Designing a minibinder against 16S rRNA aminocarboxypropyltransferase

Our target is an archaeal 16S rRNA aminocarboxypropyltransferase.

Here is the target sequence: MENNPRLTVYHADQCAPKKCTGLKLKRFGFARIVKKIKFLPKRAIVLNPFSKIAFSASDRNRIQDFGLVALDCSWDKVQNVILKHVKGTSRCLPILIAGNPVNYGKTTKLTTVEALSAGLYISGFKEKAKTILSVFSWGHNFFDLNYELLERYCLAKNSTEIIQIQESISKDK

And here is the starting binder: QSPVEEELEDLQVLTFNAFAQGQGDLMPKGMTLKDFLNMTAKELKAFIKKMAGDFAEYFKFHLKDLDKVIAKQEAQQ

Predicted structure:
């Protein structure tokens, strides 16, 4: 029996909805959109760059059981209110390279689908990570740019090892 | 490498991740993770307060842990 982790995107009306990859994921049936915090799954993993705990493979079981959430809104004005009221378990993604055409090749400027795909890949749901990006013509760029990084991150056992990978990449530069 | 130095490195990485991912306009152009890894704990604390401004609450846990690191470093002097 295939476990298909539930993907939820919080979409605040303050964002530019025509450019949000989360809305395309809803159209293809890969994710649900919620506009009110009370409808977010309370026990899910929430992608939050201000978390002190890096996302890792240790999050797999919680994602499988309760899902994965992305916050699709401006970080500078709305996120403080949302982060105070969101009940899930927060994790920050490690450094990855954007494959989307707006920020191609830049570190950390991921779209919502790229963030969800990264979380799925690192936690061991590699086929679903590829599937949700497949509906974007540029989706392959994300894996082409990050293959070695994603493979290293998915082998890391916990948040500490994720941070050590990031440190080693910076020092090797 | 002492436990305090490891705590600082973790905070340097996590703070970089927060500025790079969560606040695109707050990060000075051209800054890298290497720049953050070269900051002292006091410099990193000052950087957060200066650059986050009204959004410093996003970094409240980072700032709390940096205060602990600074206190540990001063106790070793």
């Amino acid at each position: 029996m295939e476990n298909n982790p539930r993907l939820t995107v919080y979409h605040a009306d303050q964002c530019a909805p025509k450019k949000c990859t989360g809305l395309k994921l809803k159209r293809f049936g890969f994710a649900r959109i919620v506009k009110k915090i009370k409808f977010l799954p309370k026990r899910a993993i929430v992608l939050n760059p201000f978390s002190k705990i890096a996302f890792s493979a240790s999050d797999r079981n919680r994602i499988q059981d309760f899902g994965l959430v992305a916050l699709d809104c401006s970080w500078d004005k709305v996120q403080n209110v949302i982060l105070k009221h969101v009940k899930g378990t927060s994790r920050c993604l490690p450094i990855l390279i954007a494959g989307n055409p707006v920020n191609y090749g830049k570190t950390t400027k991921l779209t919502t689908v790229e963030a969800l795909s990264a979380g799925l890949y690192i936690s061991g749901f590699k086929e679903k990570a590829k599937t949700i990006l497949s509906v974007f013509s540029w989706g392959h760029n994300f894996f082409d740019l990050n293959y070695e990084l994603l493979e290293r991150y998915c082998l890391a056992k916990n948040s500490t090892e994720i941070i050590q990978i990031q440190e080693s990449i910076s020092k090797d530069k | 490498q002492s436990p305090v130095e490891e705590e600082l490195e973790d905070l340097q990485v996590l703070t970089f991740n927060a500025f790079a991912q969560g606040q695109g306009d707050l990060m000075p152009k051209g800054m890298t993770l290497k720049d953050f890894l070269n900051m002292t704990a006091k410099e990193l604390k000052a950087f957060i307060k200066k650059m986050a401004g009204d959004f410093a609450e996003y970094f409240k846990f980072h700032l709390k842990d940096l205060d602990k690191v600074i206190a540990k470093q001063e106790a070793q002097q």

Every structure and every shift in binding we discuss is predicted, not measured.

The first trial gives the binder lysine in place of Glu9, proline in place of Leu14 and methionine in place of Phe55. In the binder's first helix, Glu9 forms a salt bridge with target Lys171 but sits near the like-charged Glu167, while Leu14 rests against target Lys52 and Ile163. Phe55, in a loop, touches target Asp76. Together, these changes give a severely compromised predicted affinity, and the binder has no reliable placement. Proline disrupts helices, which makes it a suspect, but we cannot separate the three effects. The starting design remains our incumbent, the best so far and the basis for the next trial.

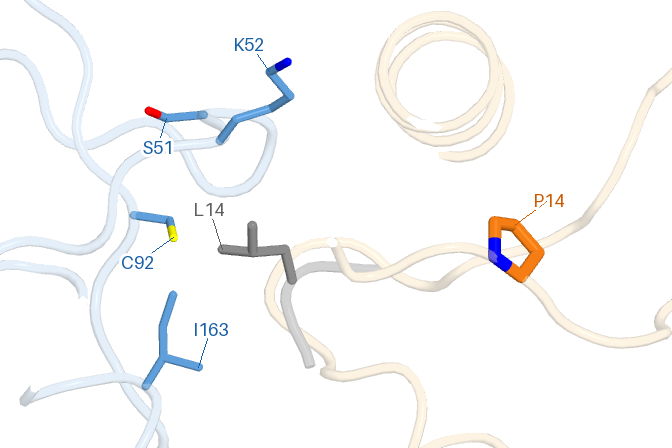
Proline in place of binder Leu14, overlaid on the earlier pose near target Lys52 and Ile163, with the old side chain gray, the new one orange and target residues blue. Only one of the repeated predictions is pictured each time, with dashes for its possible hydrogen bonds; the text goes by what most predictions agree on, which may be fewer bonds.

The second trial has a single change, glycine in place of Leu14, the residue lying against target Lys52 and Ile163. What happens to predicted binding is that it drops sharply, again without a dependable pose. Glycine has no side chain to bury and makes a helix more flexible, and either could account for the loss.

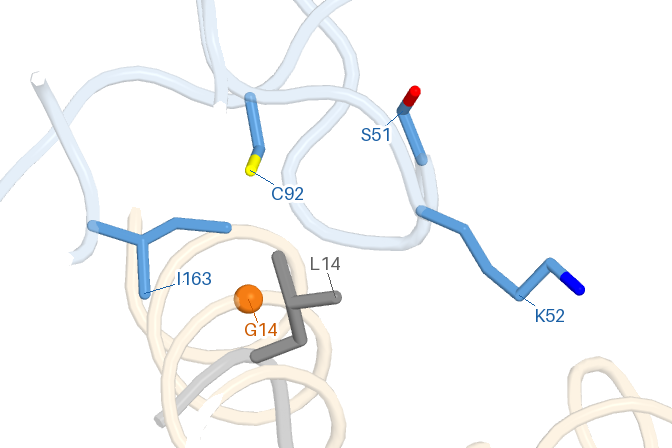
Glycine in place of binder Leu14, overlaid on the earlier pose near target Lys52 and Ile163.

Next comes arginine in place of Phe16, whose ring extends from the first helix to meet target Ile95. The predicted effect on binding, judged against the incumbent, is a large reduction. The complex is too uncertain for us to read new contacts, but a charged group is probably a poor partner for a hydrophobic isoleucine.

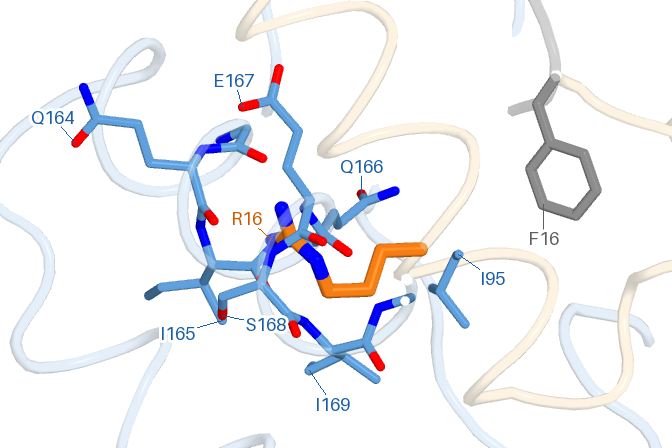
Arginine in place of binder Phe16, overlaid on the earlier pose with target Ile95 and Gln166.

The fourth trial combines leucine in place of Val13, arginine in place of Leu14 and leucine in place of Phe16. Val13 touches target Ile163, Gln166 and Glu167, and the other two cover target Lys52, Ile163 and Ile95. Introduced into the binder, the set gives a far weaker computed affinity, with no trustworthy arrangement of the two chains. Reshaping so much of the helix's hydrophobic face may spoil its fit, though no single change can be blamed.

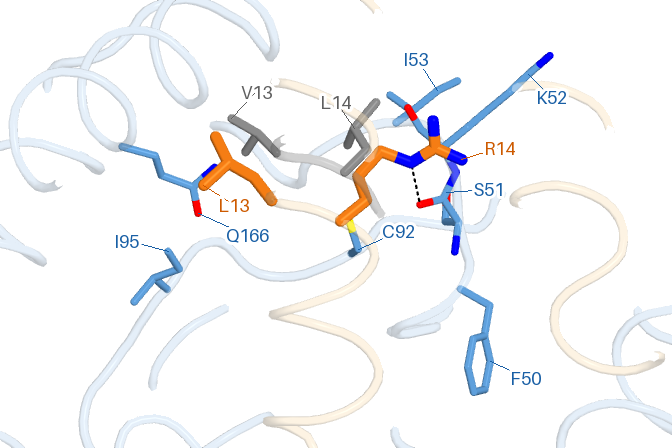
Arginine in place of binder Leu14 and leucine in place of Val13, with target Lys52, Ile95 and Gln166.

Now we move to the fourth helix, with valine in place of Phe59, which lies against target Phe50. What happens to modelled binding is that it falls steeply, and the binder's position becomes uncertain. Valine is short and less suited to a helix, so it plausibly cannot replace the contact between two aromatic rings.

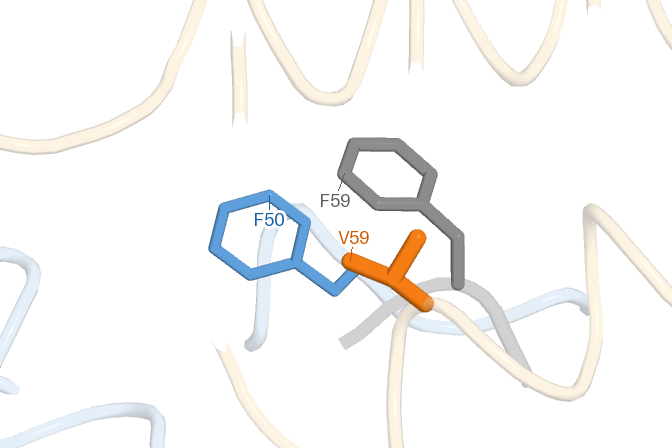
Valine in place of binder Phe59, with target Phe50.

The sixth trial, where the first helix runs into a loop, has methionine in place of Ala20, histidine in place of Gln21 and lysine in place of Gly24. Ala20 grazes target Thr108 and Lys109, and Gly24 just reaches that same lysine. Gln21 leans on target Leu93 and hydrogen-bonds to its backbone. The computed effect is a large loss of binding, with no convincing pose. Disturbing the hydrogen bond is one possible cause and crowding is another, but this trial cannot tell them apart.

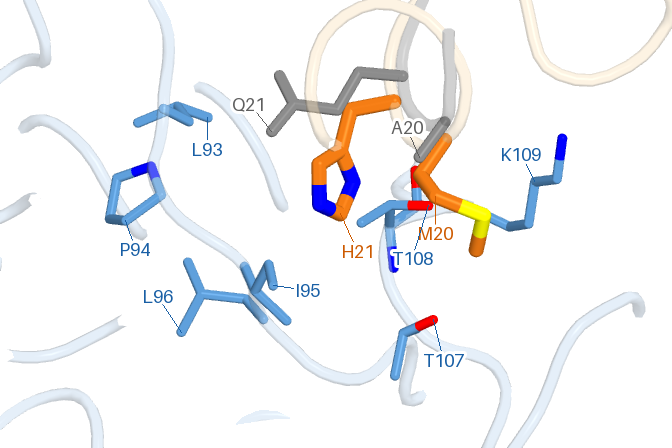
Histidine in place of binder Gln21 and methionine in place of Ala20, overlaid on the earlier pose near target Leu93, Ile95 and Thr108.

In the seventh trial we have arginine in place of Val13, which sits against Ile163, Gln166 and Glu167 on a target helix. This change gives a badly compromised predicted affinity and no settled complex. Although the target offers a glutamate nearby, the space probably suits a compact nonpolar group better than a long charged one. The starting design is still the incumbent.

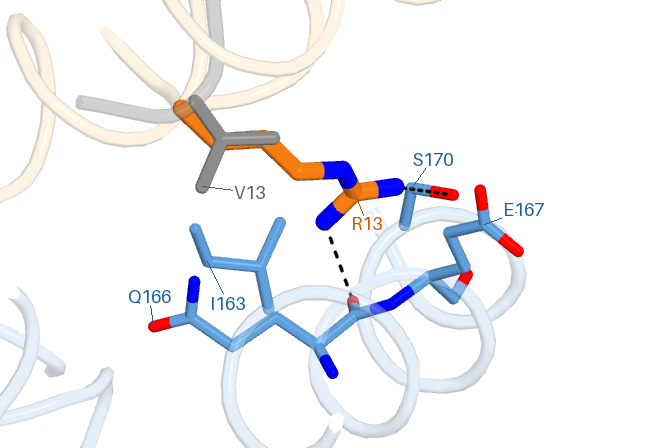
Arginine in place of binder Val13, with target Ile163, Gln166 and Glu167.

The eighth trial puts isoleucine in place of Ala20, whose methyl group only brushes target Thr108 and Lys109. What happens to predicted binding is that it rises greatly. Ile20 nestles against target Ile95, Thr107 and Thr108, and binder Asn17 now touches target Ile95 too. The larger hydrophobic side chain seems to fill space that alanine leaves empty. The earlier methionine came with two other changes, so it does not contradict this reading. The Ile20 design becomes the incumbent.

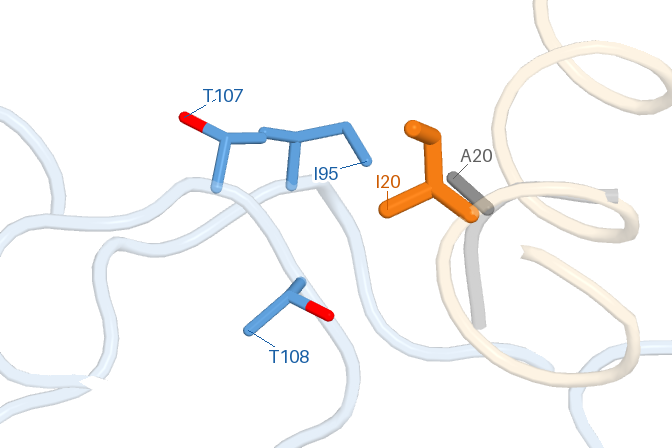
Isoleucine in place of binder Ala20, with target Ile95, Thr107 and Thr108.

Back on the fourth helix, consider leucine in place of Tyr58. The tyrosine contacts target Phe50, Trp75, Asp76 and Asn80, and hydrogen-bonds to the backbone of Trp75, Asp76 and Asn80. Judged against the incumbent, the predicted effect on binding is neutral. Leucine gives up the hydrogen bonds but touches target Phe50, Gln79 and Ile82, so nonpolar packing may make up the difference. The incumbent keeps its tyrosine.

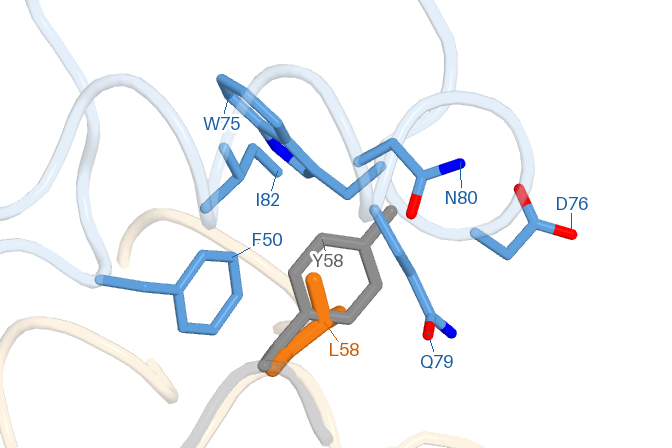
Leucine in place of binder Tyr58, with target Phe50, Trp75, Gln79 and Ile82.

The tenth trial has arginine in place of Glu9, which in the incumbent lies against target Glu167, one acid beside another. Introduced into the binder, arginine gives an improved predicted affinity. It forms a salt bridge with that glutamate and also rests on target Ile163, so the likely gain is repulsion turned into attraction, with some added packing. Lysine brought the same charge in the first trial, where its companion changes could have masked any benefit. Arg9 is carried forward.

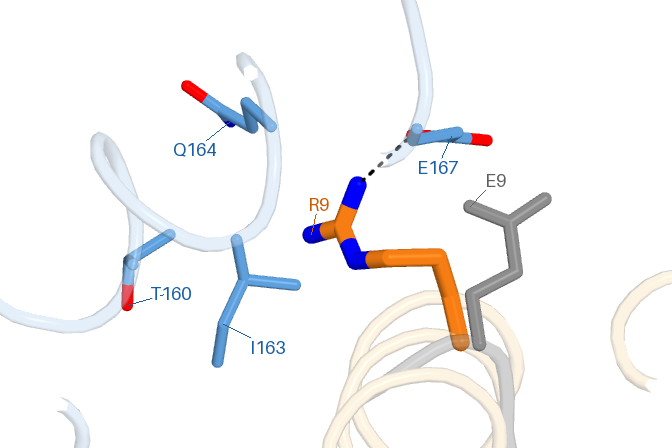
Arginine in place of binder Glu9, with target Ile163 and Glu167.

Then comes glutamate in place of Lys60, a fourth-helix residue with no lasting contact with the target. Computed binding stays about where it was. Glu60 only skims target Lys84, and a few contacts shift elsewhere. This position is probably too peripheral for its charge to matter much, and Lys60 stays.

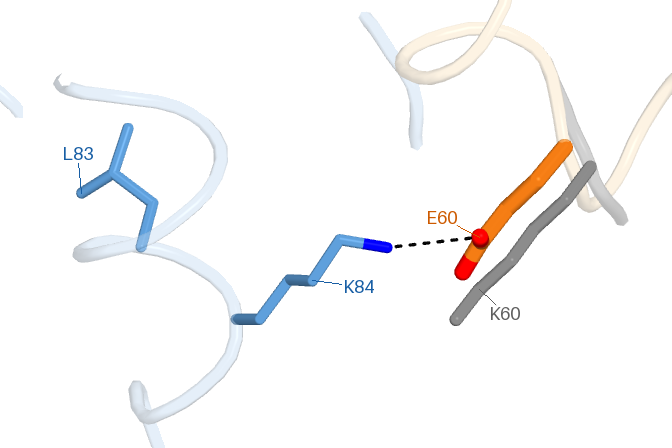
Glutamate in place of binder Lys60, with target Leu83 and Lys84.

The twelfth trial puts glutamine in place of Arg9, which touches target Ile163 and pairs with target Glu167. The effect on predicted binding is a large reduction. Glutamine still reaches the glutamate, but the salt bridge and the isoleucine contact are gone, and extra contacts by binder Tyr58 do not make up for them. Apparently it is not enough to avoid a negative charge here, and arginine's positive charge, its reach or both are doing useful work. We keep Arg9.

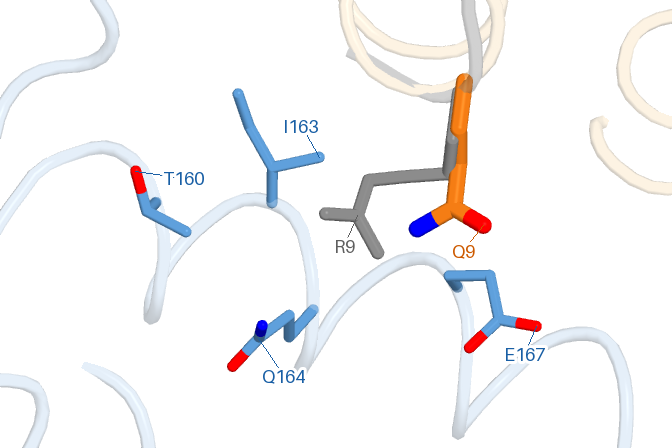
Glutamine in place of binder Arg9, with target Ile163 and Glu167.

One position along, we have isoleucine in place of Asp10, which contacts target Ile163. This change leaves the expected affinity essentially conserved. Ile10 touches the same target residue, while binder Arg9 loses its contact with it, so one piece of packing may simply be traded for another. The incumbent is unchanged.

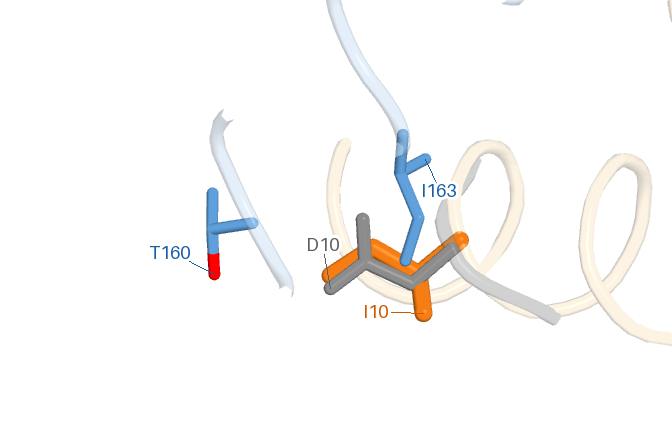
Isoleucine in place of binder Asp10, with target Thr160 and Ile163.

The fourteenth trial has lysine in place of Gln21, which hydrogen-bonds to the backbone of target Leu93 and touches target Ile95. What happens to modelled binding is that it goes down heavily. Yet lysine keeps a hydrogen bond to that backbone and meets target Pro49, Leu93 and Thr108, so the contacts do not readily explain the loss. Partly burying a charge may be costly. Gln21 stays.

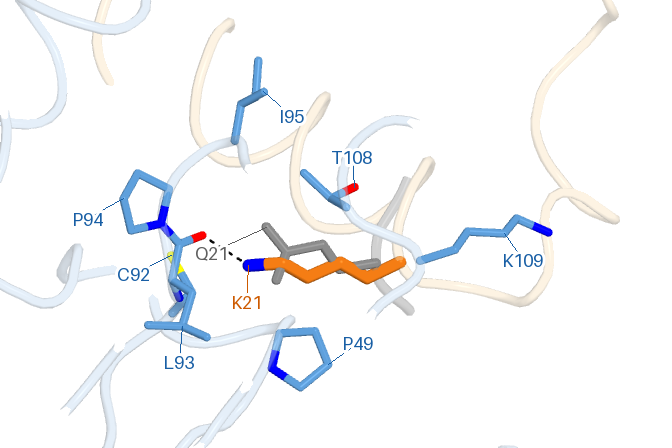
Lysine in place of binder Gln21, with target Pro49, Leu93 and Thr108.

The next trial combines leucine in place of Gln23, glutamate in place of Leu33 and aspartate in place of Phe61. Gln23, in a loop, touches target Phe50. Leu33, in the second helix, rests on target Gln166 and Ser170, and Phe61, in the fourth, hardly reaches target Lys52. Judged against the incumbent, the predicted effect on binding is an improvement. Leu23 spreads across target Phe50, Trp75 and Asp76, Glu33 adds hydrogen bonds to target Gln166 and Ser170, and Asp61 settles against target Lys52. Each looks like a better chemical match, with leucine by aromatic rings, glutamate by polar groups and aspartate by a positive charge, but none can be credited alone. All three are carried forward.

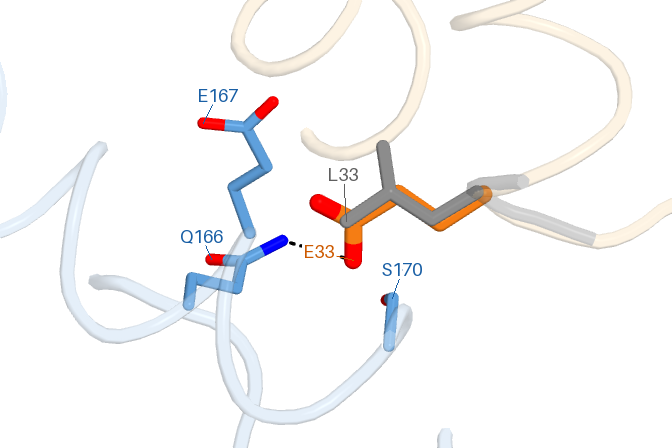
Glutamate in place of binder Leu33, with target Gln166, Glu167 and Ser170.

The sixteenth trial puts tryptophan in place of Phe16, the ring against target Ile95. Introduced into the binder, it gives much the same predicted affinity. Tryptophan touches the same isoleucine and finds no new partner. Set beside the arginine result, this suggests that nonpolar contact matters here and a larger ring adds little. Phe16 stays.

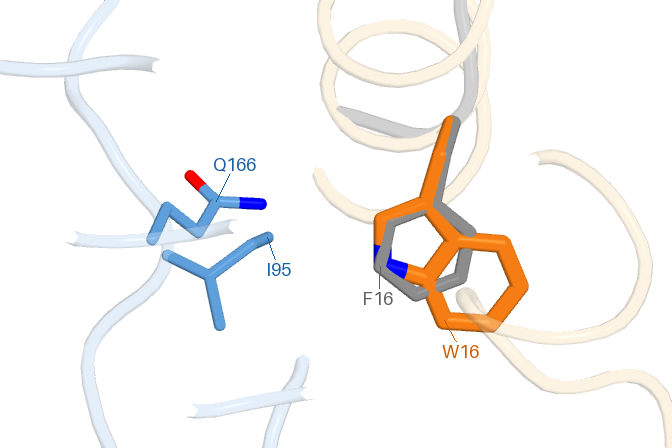
Tryptophan in place of binder Phe16, with target Ile95 and Gln166.

The best design overall therefore carries Arg9, Ile20, Leu23, Glu33 and Asp61, and it is predicted to bind far better than the start, with a confidently modelled interface.

Here is its sequence: QSPVEEELRDLQVLTFNAFIQGLGDLMPKGMTEKDFLNMTAKELKAFIKKMAGDFAEYFKDHLKDLDKVIAKQEAQQ

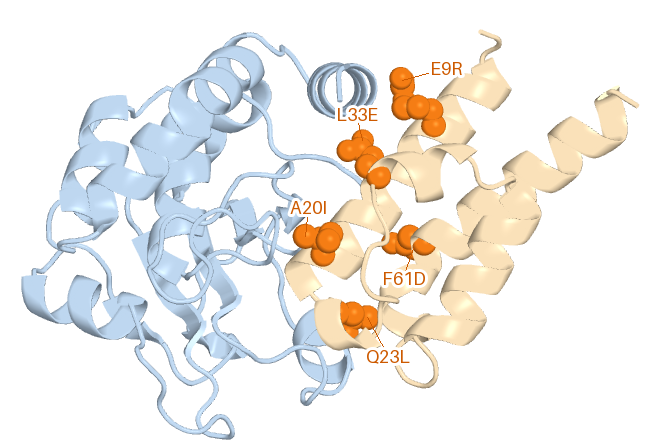
The whole final complex, with the target pale blue, the binder pale orange and side chains that differ from the start as orange spheres.

So what does this target want from a binder? The predictions favor a first helix with a hydrophobic face: compact Val13 against target Ile163, Leu14 against target Lys52 and Ile163, and an aromatic ring at position 16 joining Ile20 around target Ile95. They also favor covering target Phe50, with phenylalanine at binder position 59 and either tyrosine or leucine at 58.

Around that packing, they favor arginine at binder position 9 to pair with target Glu167, and neutral glutamine at 21 to meet the backbone of target Leu93. Binder Leu23, Glu33 and Asp61 are favored as a group, while positions 10 and 60 tolerate the changes tried. What the predictions advise against in the binder is a long, positively charged side chain at 13, 16 or 21, glycine and probably proline at 14, a small side chain at 20 or 59, and glutamate or glutamine at 9.